Q: The target is the nitrogen regulatory protein P-II from Spirochaetales: MKRMEIILNQSIEEDFSEACRLQSVGAHFTKIPSVQGNGFSGPKKGDGVWPQLNACFVIYCSDAECKKIAAIVNLLRKTYPKEGIACFVAPEDFNAV

The starting binder is an antibody Fv: VH: DVQLQESGPSLVKPSQTLSLTCSVTGDSLKAFALSWIRKFPGNRLEYMGYVFSSPLKAYNPSLKSRISITRDTSKNQYYLDLNSVTTEDTATYYCANSQLDYWGQGTLVTVSA VL: DIVLTQSPATLSVTPGNSVSLSCRASQSIDNELHWYQQKSHESPRLLIKAASELESGIPSRFSGSGSGTDFTLSINSVETEDFGMYFCQQDLELNYTFGGGTKLEIK

The predicted pose of the binder on its target:
């Protein structure tokens, strides 16, 4: 079991969601919309100076599903090379209660 | 339900571009990713690629210099262009959804002088 | 690329007998292996998805098993309508690949 955290500009959120749905992956996710951040492409604060925001997807998935979702993220990075798209993968500890 | 139908020329000369259309009917107003697959003489299947939305496409690396897959959402049509064909591109060409559970009938394209 | 190797290339069987078809992946694909049937002059038809999930409308004499690198399609009590080509396919990676196929023919 893996936990994935994907952070991307809200403007490409729909591309990510559509690709996941059409590949039958990432159906069980938590989305944290309208998050602020500061990355290599500059701040995203949703204000008059820095109007853009990020979204964060948290997805718990199998190893196979994780590979599929990571491939979608890599496709998005190739499509939008100026965007800072973050993708973090952690193993889930099943001993925790 | 979704129905898929390939159309285009059955004969193409070497060095030309092979162009095919896939027409989608049924549940066509929903987002739909479309794949192209070909079957060579001798029953070998090759996945060619697919298109999600306009900027998101994935192509078989062996074809990526010659292939283009596009869509026209107003017509519910998807297009395959394969440039610089040779006789080795002779195959039956299928369109299918991205999950490969809905397939068209297939169309035989022969590449010969 | 993930290479799928199907064996045997041809399998002759008398109707009523059972058979097993093999597909081996060059690397682990977990359960992301799917089975298709293609009869002469027809389009491929999905039989089994995710190694073992029987597709709606497929007869229960078909079953799939395996995970990782070794997968099996089984047909219990083959019927005359089952003769044709069988392909495995992986979608773990976006560059989907197919096996070379197994021809199931009457003995």
């Amino acid at each position: 079991m893996k936990r994935m955290e994907i952070i991307l500009n809200q403007s490409i959120e729909e591309d990510f969601s559509e690709a996941c749905r059409l590949q039958s992956v990432g159906a069980h996710f938590t989305k944290i919309p309208s998050v602020q951040g500061n990355g290599f492409s500059g701040p995203k604060k949703g204000d008059g100076v820095w109007p853009q925001l990020n979204a964060c997807f948290v997805i718990y998935c199998s190893d196979a599903e994780c590979k599929k979702i990571a491939a979608i993220v890599n496709l998005l990075r190739k499509t939008y090379p100026k965007e800072g798209i973050a993708c973090f993968v952690a193993p889930e500890d099943f001993n925790a209660v | 339900d979704v129905q898929l139908q390939e159309s285009g020329p059955s004969l193409v000369k070497p060095s030309q571009t092979l162009s095919l259309t896939c027409s989608v009917t049924g549940d066509s107003l929903k987002a739909f990713a479309l794949s192209w697959i070909r079957k060579f003489p001798g029953n070998r299947l090759e996945y060619m690629g697919y298109v999600f939305s306009s900027p998101l496409k994935a192509y078989n690396p062996s074809l990526k210099s010659r292939i283009s897959i596009t869509r026209d959402t107003s017509k519910n049509q998807y297009y395959l262009d394969l440039n610089s064909v040779t006789t080795e591109d002779t195959a039956t060409y299928y369109c299918a959804n991205s999950q490969l559970d809905y397939w068209g009938q297939g169309t035989l394209v022969t590449v010969s002088a | 690329d993930i290479v799928l190797t199907q064996s045997p290339a041809t399998l002759s069987v008398t109707p009523g007998n059972s058979v097993s078809l093999s597909c081996r992946a060059s690397q682990s694909i977990d359960n992301e292996l799917h089975w298709y049937q293609q009869k002469s002059h027809e389009s491929p038809r999905l039989l089994i998805k995710a190694a073992s999930e029987l597709e709606s409308g497929i007869p229960s004499r078909f079953s799939g098993s395996g995970s990782g690198t070794d997968f099996t399609l089984s047909i219990n009590s083959v019927e005359t309508e089952d003769f044709g080509m069988y392909f495995c396919q992986q979608d773990l990676e976006l560059n989907y690949t197919f096996g070379g196929g197994t021809k199931l023919e009457i003995k």

Where do they meet?

A: At a mostly helical site. The heavy chain covers the target's D15 to Q23 and L75 to T79, while the light chain mainly faces A64 to A71. All structures and outcomes here are computed predictions, not laboratory measurements. Numbering runs sequentially along each chain; binder residues are marked VH or VL, and unmarked ones belong to the target.

Q: The first candidate is VL E32->N, in CDR-L1. The glutamate lies against A64 and forms a salt bridge with K68. What happens?

A: Predicted affinity is about the same, so the starting design stays. The asparagine hydrogen-bonds to K68, which suggests a neutral polar partner can serve here.

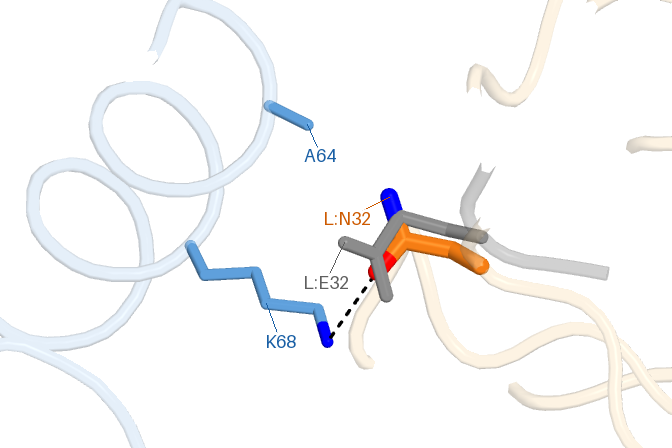
VL E32->N beside A64 and K68, with the old side chain gray, the new one orange and target residues blue. Throughout, dashed lines are the polar contacts of just the one model drawn; the text counts only contacts that most of the models share.

Q: What if VL E32->N, at that salt bridge, comes with VH Q99->K? This CDR-H3 glutamine hydrogen-bonds to S24.

A: Predicted binding hardly changes, and neither replacement is kept. The asparagine again bonds to K68, while the lysine only grazes R21. The bond to S24 seems dispensable.

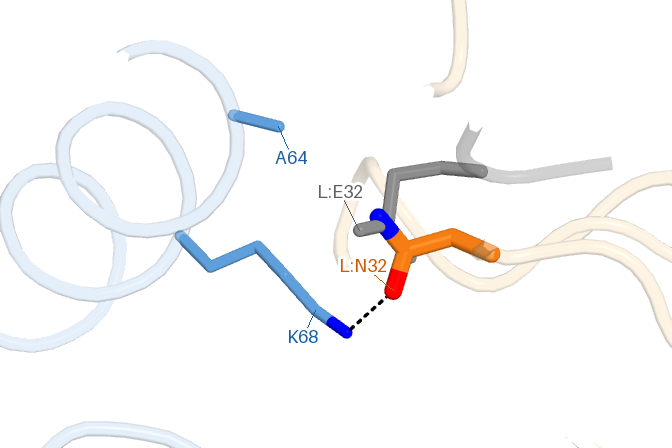
VL E32->N with target A64 and K68.

Q: How about VH S98->L with VL Y96->R? The CDR-H3 serine hydrogen-bonds to the backbone of L22, and the CDR-L3 tyrosine to Q23.

A: Predicted affinity rises, making this the best design so far. The leucine nestles against L22 and Q23, whereas the arginine finds no stable partner. Covering the nonpolar L22 is a plausible source of the gain, though the two replacements aren't tested separately.

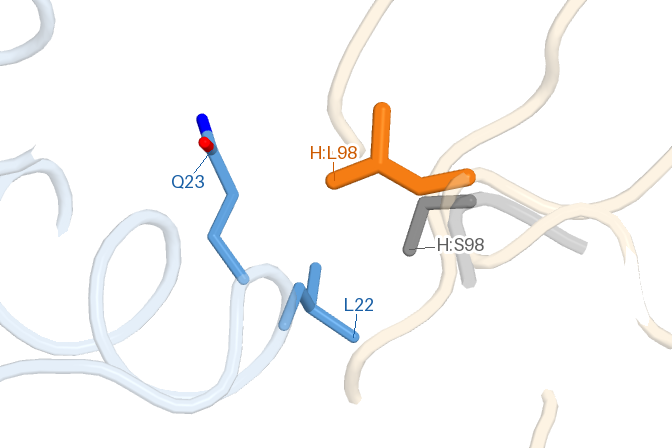
VH S98->L with target L22 and Q23.

Q: From there, take VH A31->N and VL L92->W. The CDR-H1 alanine brushes E18 and L22, and the CDR-L3 leucine rests against A64 and K67.

A: The pair is expected to hurt and is set aside. The asparagine hydrogen-bonds to R21, but the tryptophan keeps A64 while losing K67. Its large ring may fit poorly, although either replacement could be responsible.

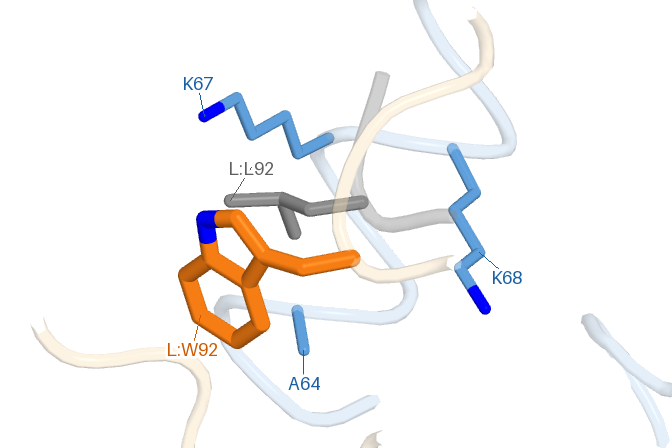
VL L92->W with target A64, K67 and K68.

Q: And VH P55->V with VL L94->E? The CDR-H2 proline lightly contacts D15, T79 and Y80, and the CDR-L3 leucine sits against A71.

A: Predicted binding is far weaker, so both are dropped. The antibody can't be placed reliably, leaving no contacts to interpret. A charge beside nonpolar A71 could be costly, as could losing the proline's hold on loop shape.

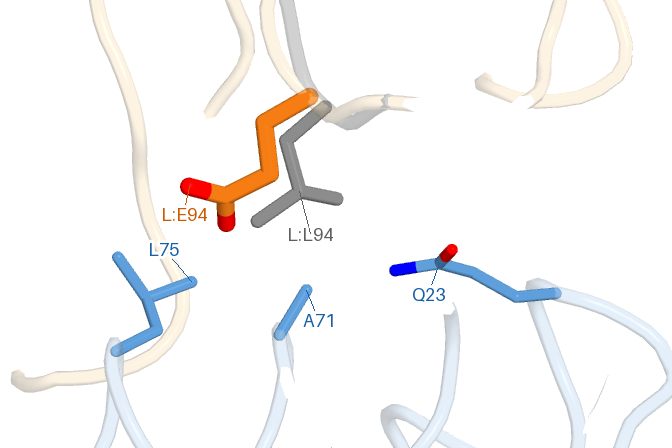
VL L94->E laid onto the earlier design's pose, with target Q23, A71 and L75.

Q: What does VH F52->Y do alone? This CDR-H2 ring lies against A19 and L22.

A: It is predicted to improve binding and joins the best design so far. Tyrosine preserves that packing and adds a hydrogen bond to Q23, which VL R96 now bonds to as well. The likely advantage is a polar anchor gained without sacrificing nonpolar contact.

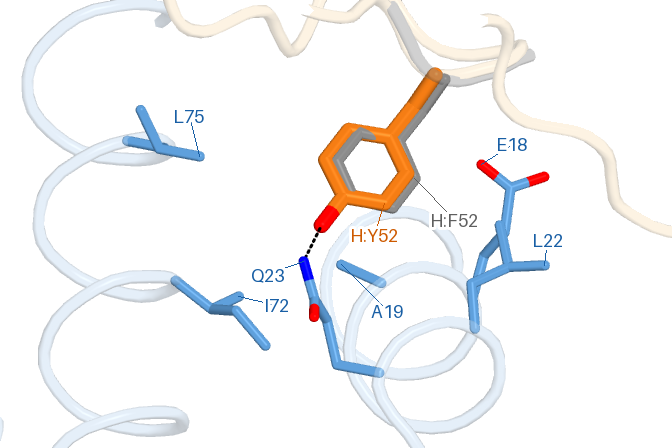
VH F52->Y with target E18, A19, L22, Q23, I72 and L75.

Q: Suppose VH Y52->H comes with VL L92->I. The tyrosine touches A19, L22 and Q23, and the leucine touches A64.

A: Predicted affinity falls sharply, and the previous design stands. No dependable binding arrangement emerges. Histidine is shorter and more polar, and isoleucine branches closer to the backbone, so either might spoil the fit.

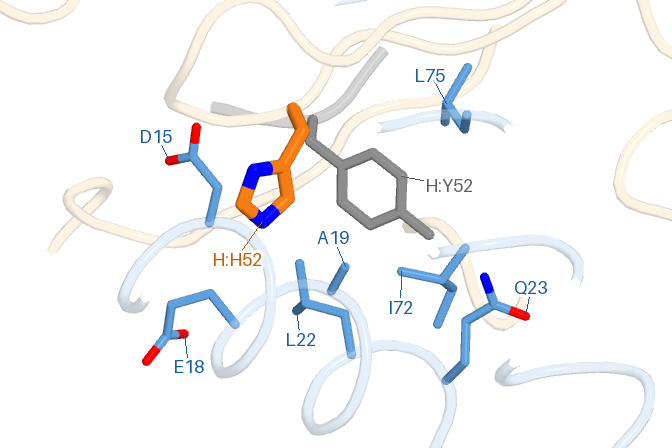
VH Y52->H with target D15, E18, A19, L22, Q23, I72 and L75.

Q: What about VH A58->F, where the CDR-H2 alanine meets L75, with VL D30->K, where the CDR-L1 aspartate meets A64?

A: This candidate is expected to hurt badly and isn't kept. Its placement is too uncertain to reveal a cause. Phenylalanine might crowd L75, or lysine might be repelled by K67 and K68.

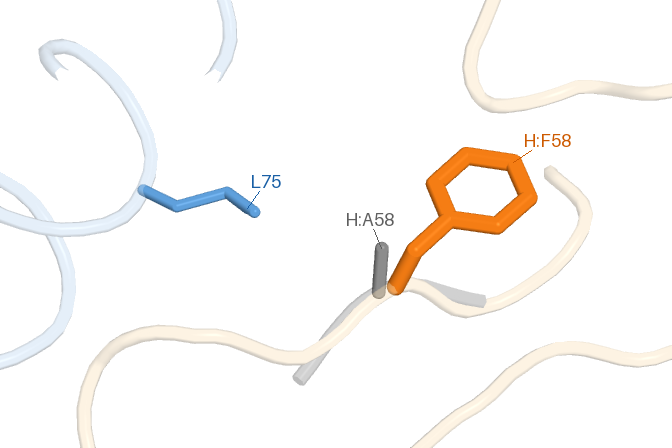
VH A58->F laid onto the earlier design's pose, with target L75.

Q: Now pair VH A31->N with VL D30->Y. The alanine lies against E18 and L22, and the aspartate against A64.

A: Predicted binding is stronger, and both enter the best design so far. The asparagine hydrogen-bonds to R21, while the tyrosine spreads across D63, A64 and K67. VH Y50 also bonds to Q23. The broader coverage probably helps, but neither replacement can be credited alone, especially as the asparagine also appeared in a candidate with lower predicted affinity.

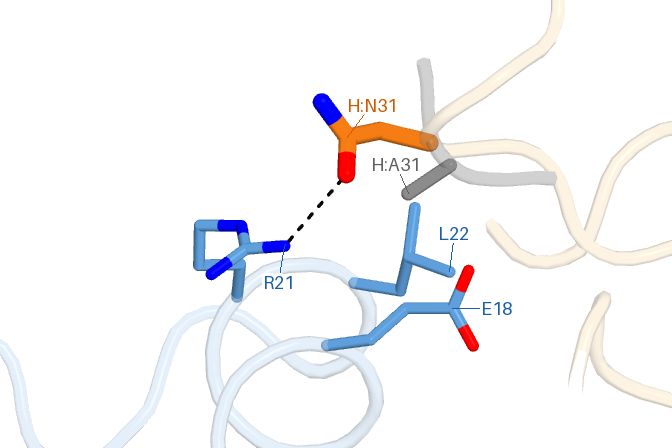
VH A31->N with target E18, R21 and L22.

Q: How does VL L92->F fare by itself? The leucine contacts A64 and K67.

A: Predicted affinity is much lower, so leucine stays. Phenylalanine touches the same residues, but VL Y30 loses K67 and VL D91 loses its salt bridge with K68. The ring seems to disturb its neighbors, in keeping with the earlier tryptophan result.

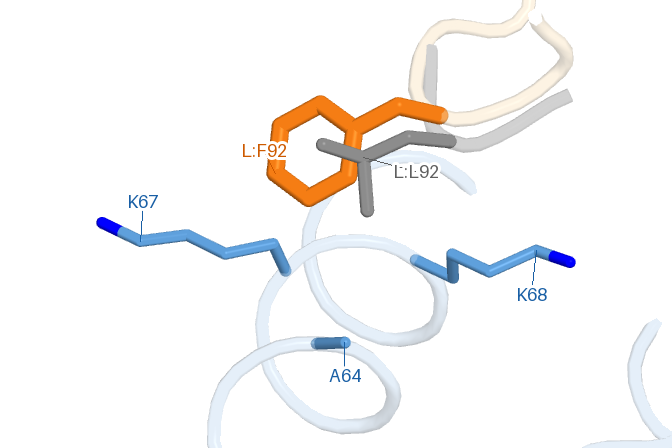
VL L92->F with target A64, K67 and K68.

Q: And VL L92->F together with VL E32->N? The leucine rests on A64 and K67, and the glutamate pairs with K68.

A: They are predicted to impair binding severely, and neither is adopted. The asparagine hydrogen-bonds to K68, the ring lies against K67 and K68, and VH L98 loses Q23. Given how each behaved alone, phenylalanine is the likely cause.

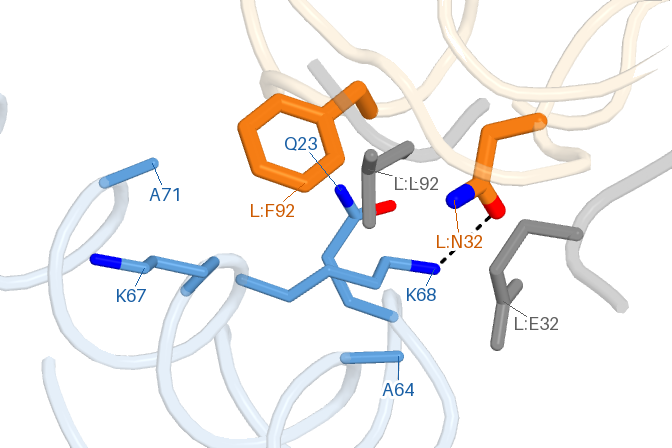
VL L92->F and VL E32->N with target Q23, A64, K67, K68 and A71.

Q: Consider VH Y52->T with VL D91->I. The tyrosine covers A19 and L22 and bonds to Q23; the CDR-L3 aspartate forms a salt bridge with K68.

A: Predicted affinity falls, so both originals remain. Threonine keeps L22 and hydrogen-bonds to E18, but loses A19 and Q23, while isoleucine scarcely reaches K68. VH Y50 and VH L98 also let go of Q23. New bonds from VH S54 to D15 and E18 apparently can't offset these losses.

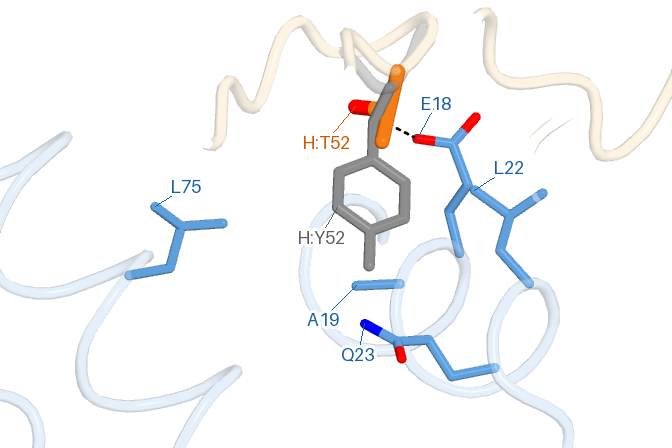
VH Y52->T with target E18, A19, L22, Q23 and L75.

Q: What of VH S54->R with VL E32->N? The CDR-H2 serine touches D15 and bonds to E18 through the backbone, and the glutamate pairs with K68.

A: Predicted binding is weaker, and the candidate is discarded. Arginine reaches E14 and forms a salt bridge with D15, and asparagine bonds to K68. However, VH Y50 and VL R96 both lose their bonds to Q23, which may matter more than a new charge pair at the edge.

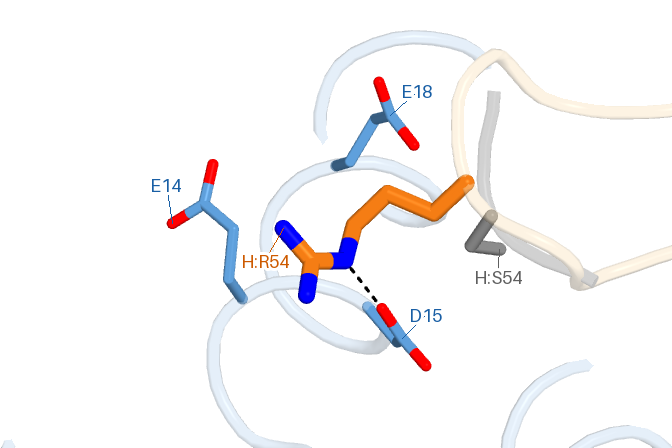
VH S54->R with target E14, D15 and E18.

Q: What happens with VH F32->D? This CDR-H1 phenylalanine only skims E18 and L22.

A: It is expected to hurt, so phenylalanine is retained. The aspartate just grazes L22, and the bonds from VH N31 to R21 and VH Y50 to Q23 disappear. The ring may support the loops that make those contacts.

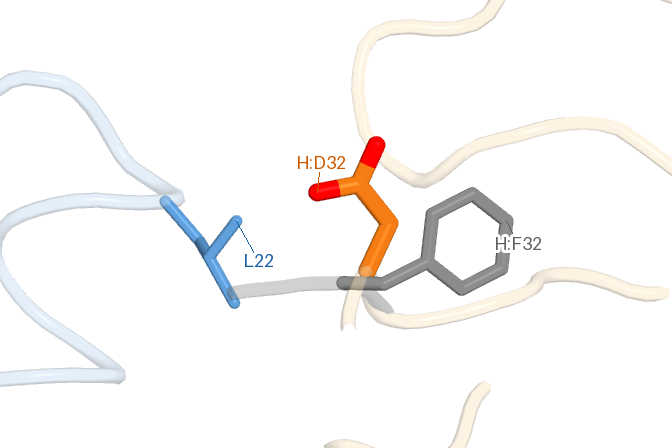
VH F32->D with target L22.

Q: And VH F32->D, at that light contact with E18 and L22, plus VH S54->R, where serine meets D15 and E18?

A: Predicted affinity is lower, and neither carries forward. The aspartate forms a salt bridge with R21 but sits near the like-charged E18, and the arginine hardly contacts D15. The same bonds to R21 and Q23 vanish, again suggesting a supporting role for the ring.

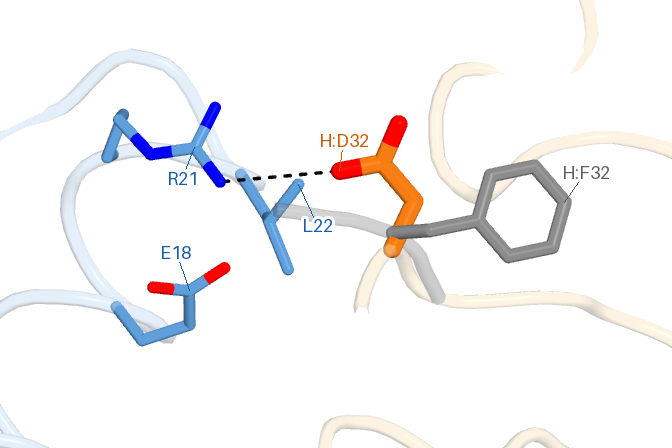
VH F32->D with target E18, R21 and L22.

Q: What about VH Q99->K alone? The glutamine now hydrogen-bonds to the backbone of L22.

A: Predicted affinity is essentially unchanged, and glutamine stays. Lysine bonds to S24 instead. As before, this position seems to tolerate either long polar side chain.

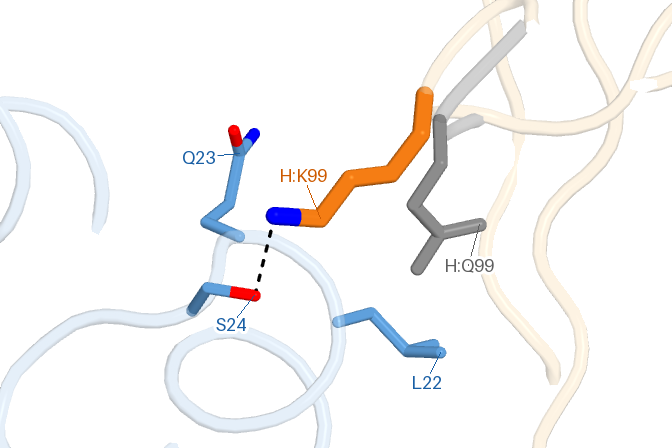
VH Q99->K with target L22, Q23 and S24.

Q: How does VH L98->F do? The leucine sits against L22 and Q23.

A: It is predicted to impair binding, so leucine is kept. The ring holds both contacts, but its neighbors rearrange: VH Y52 leaves A19 and bonds to E18, VH Y50 loses its bond to Q23, and VH N31 loses R21. The extra bulk probably shifts the surrounding loops.

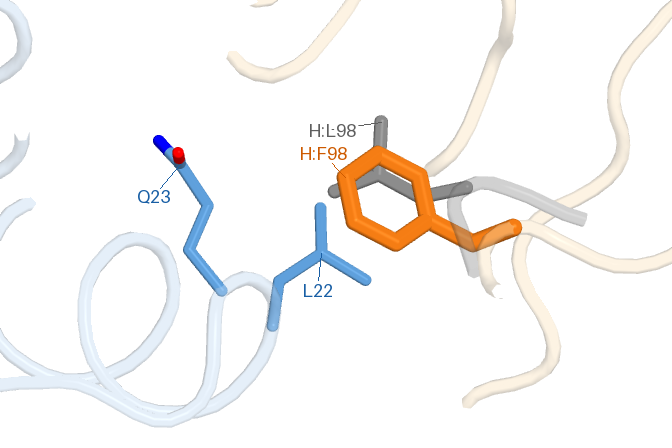
VH L98->F with target L22 and Q23.

Q: And VH S54->R with VL L92->F? The serine contacts D15 and E18, and the leucine A64 and K67.

A: Predicted affinity falls steeply, and both are left out. Arginine forms a salt bridge with D15, but the backbone bond to E18 goes, as does the VH Y50 bond to Q23. The ring touches K67 without A64. Phenylalanine alone brought a similarly large predicted drop, so it could account for this one.

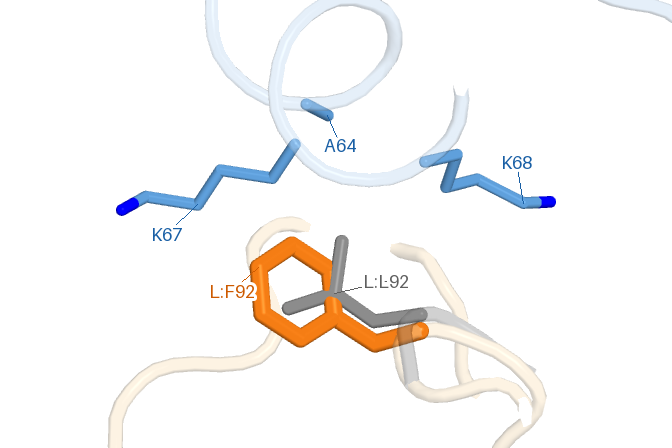
VL L92->F with target A64, K67 and K68.

Q: Which design comes out best overall?

A: The one carrying VH A31->N, VH F52->Y, VH S98->L, VL D30->Y and VL Y96->R. Its predicted binding is far stronger than the start's, with moderate confidence in the modelled interface.

Its sequence is: VH: DVQLQESGPSLVKPSQTLSLTCSVTGDSLKNFALSWIRKFPGNRLEYMGYVYSSPLKAYNPSLKSRISITRDTSKNQYYLDLNSVTTEDTATYYCANLQLDYWGQGTLVTVSA VL: DIVLTQSPATLSVTPGNSVSLSCRASQSIYNELHWYQQKSHESPRLLIKAASELESGIPSRFSGSGSGTDFTLSINSVETEDFGMYFCQQDLELNRTFGGGTKLEIK

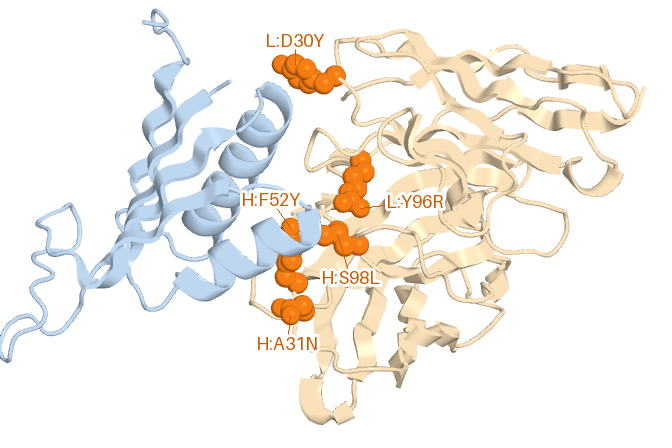
The whole final complex, with the target pale blue, the binder pale orange and side chains that differ from the start as orange spheres.

Q: What does this target want from a binder?

A: The predictions favor nonpolar cover on L22 and hydrogen bonds to Q23. Tyrosine at VH 52 supplies both, leucine at VH 98 packs alongside, and VH Y50 and VL R96 add bonds to Q23. Nearby, VH N31 bonds to R21, and the small polar VH S53 and VH S54 engage E18.

Across the site, VH L56 and VL L94 cover the patch around A71, L75 and L76. VL Y30 and VL L92 lie over A64 and K67, while the acidic VL D91 and VL E32 meet K68. There appears to be room for asparagine at VL 32 and lysine at VH 99.

The predictions argue against aromatic rings at VL 92 or VH 98, and against aspartate in place of VH F32. Shorter residues at VH 52 and arginine at VH 54 also look unfavorable, though they appear only in combinations. Above all, they favor side chains that fit without disturbing their neighbors' contacts, particularly those with Q23.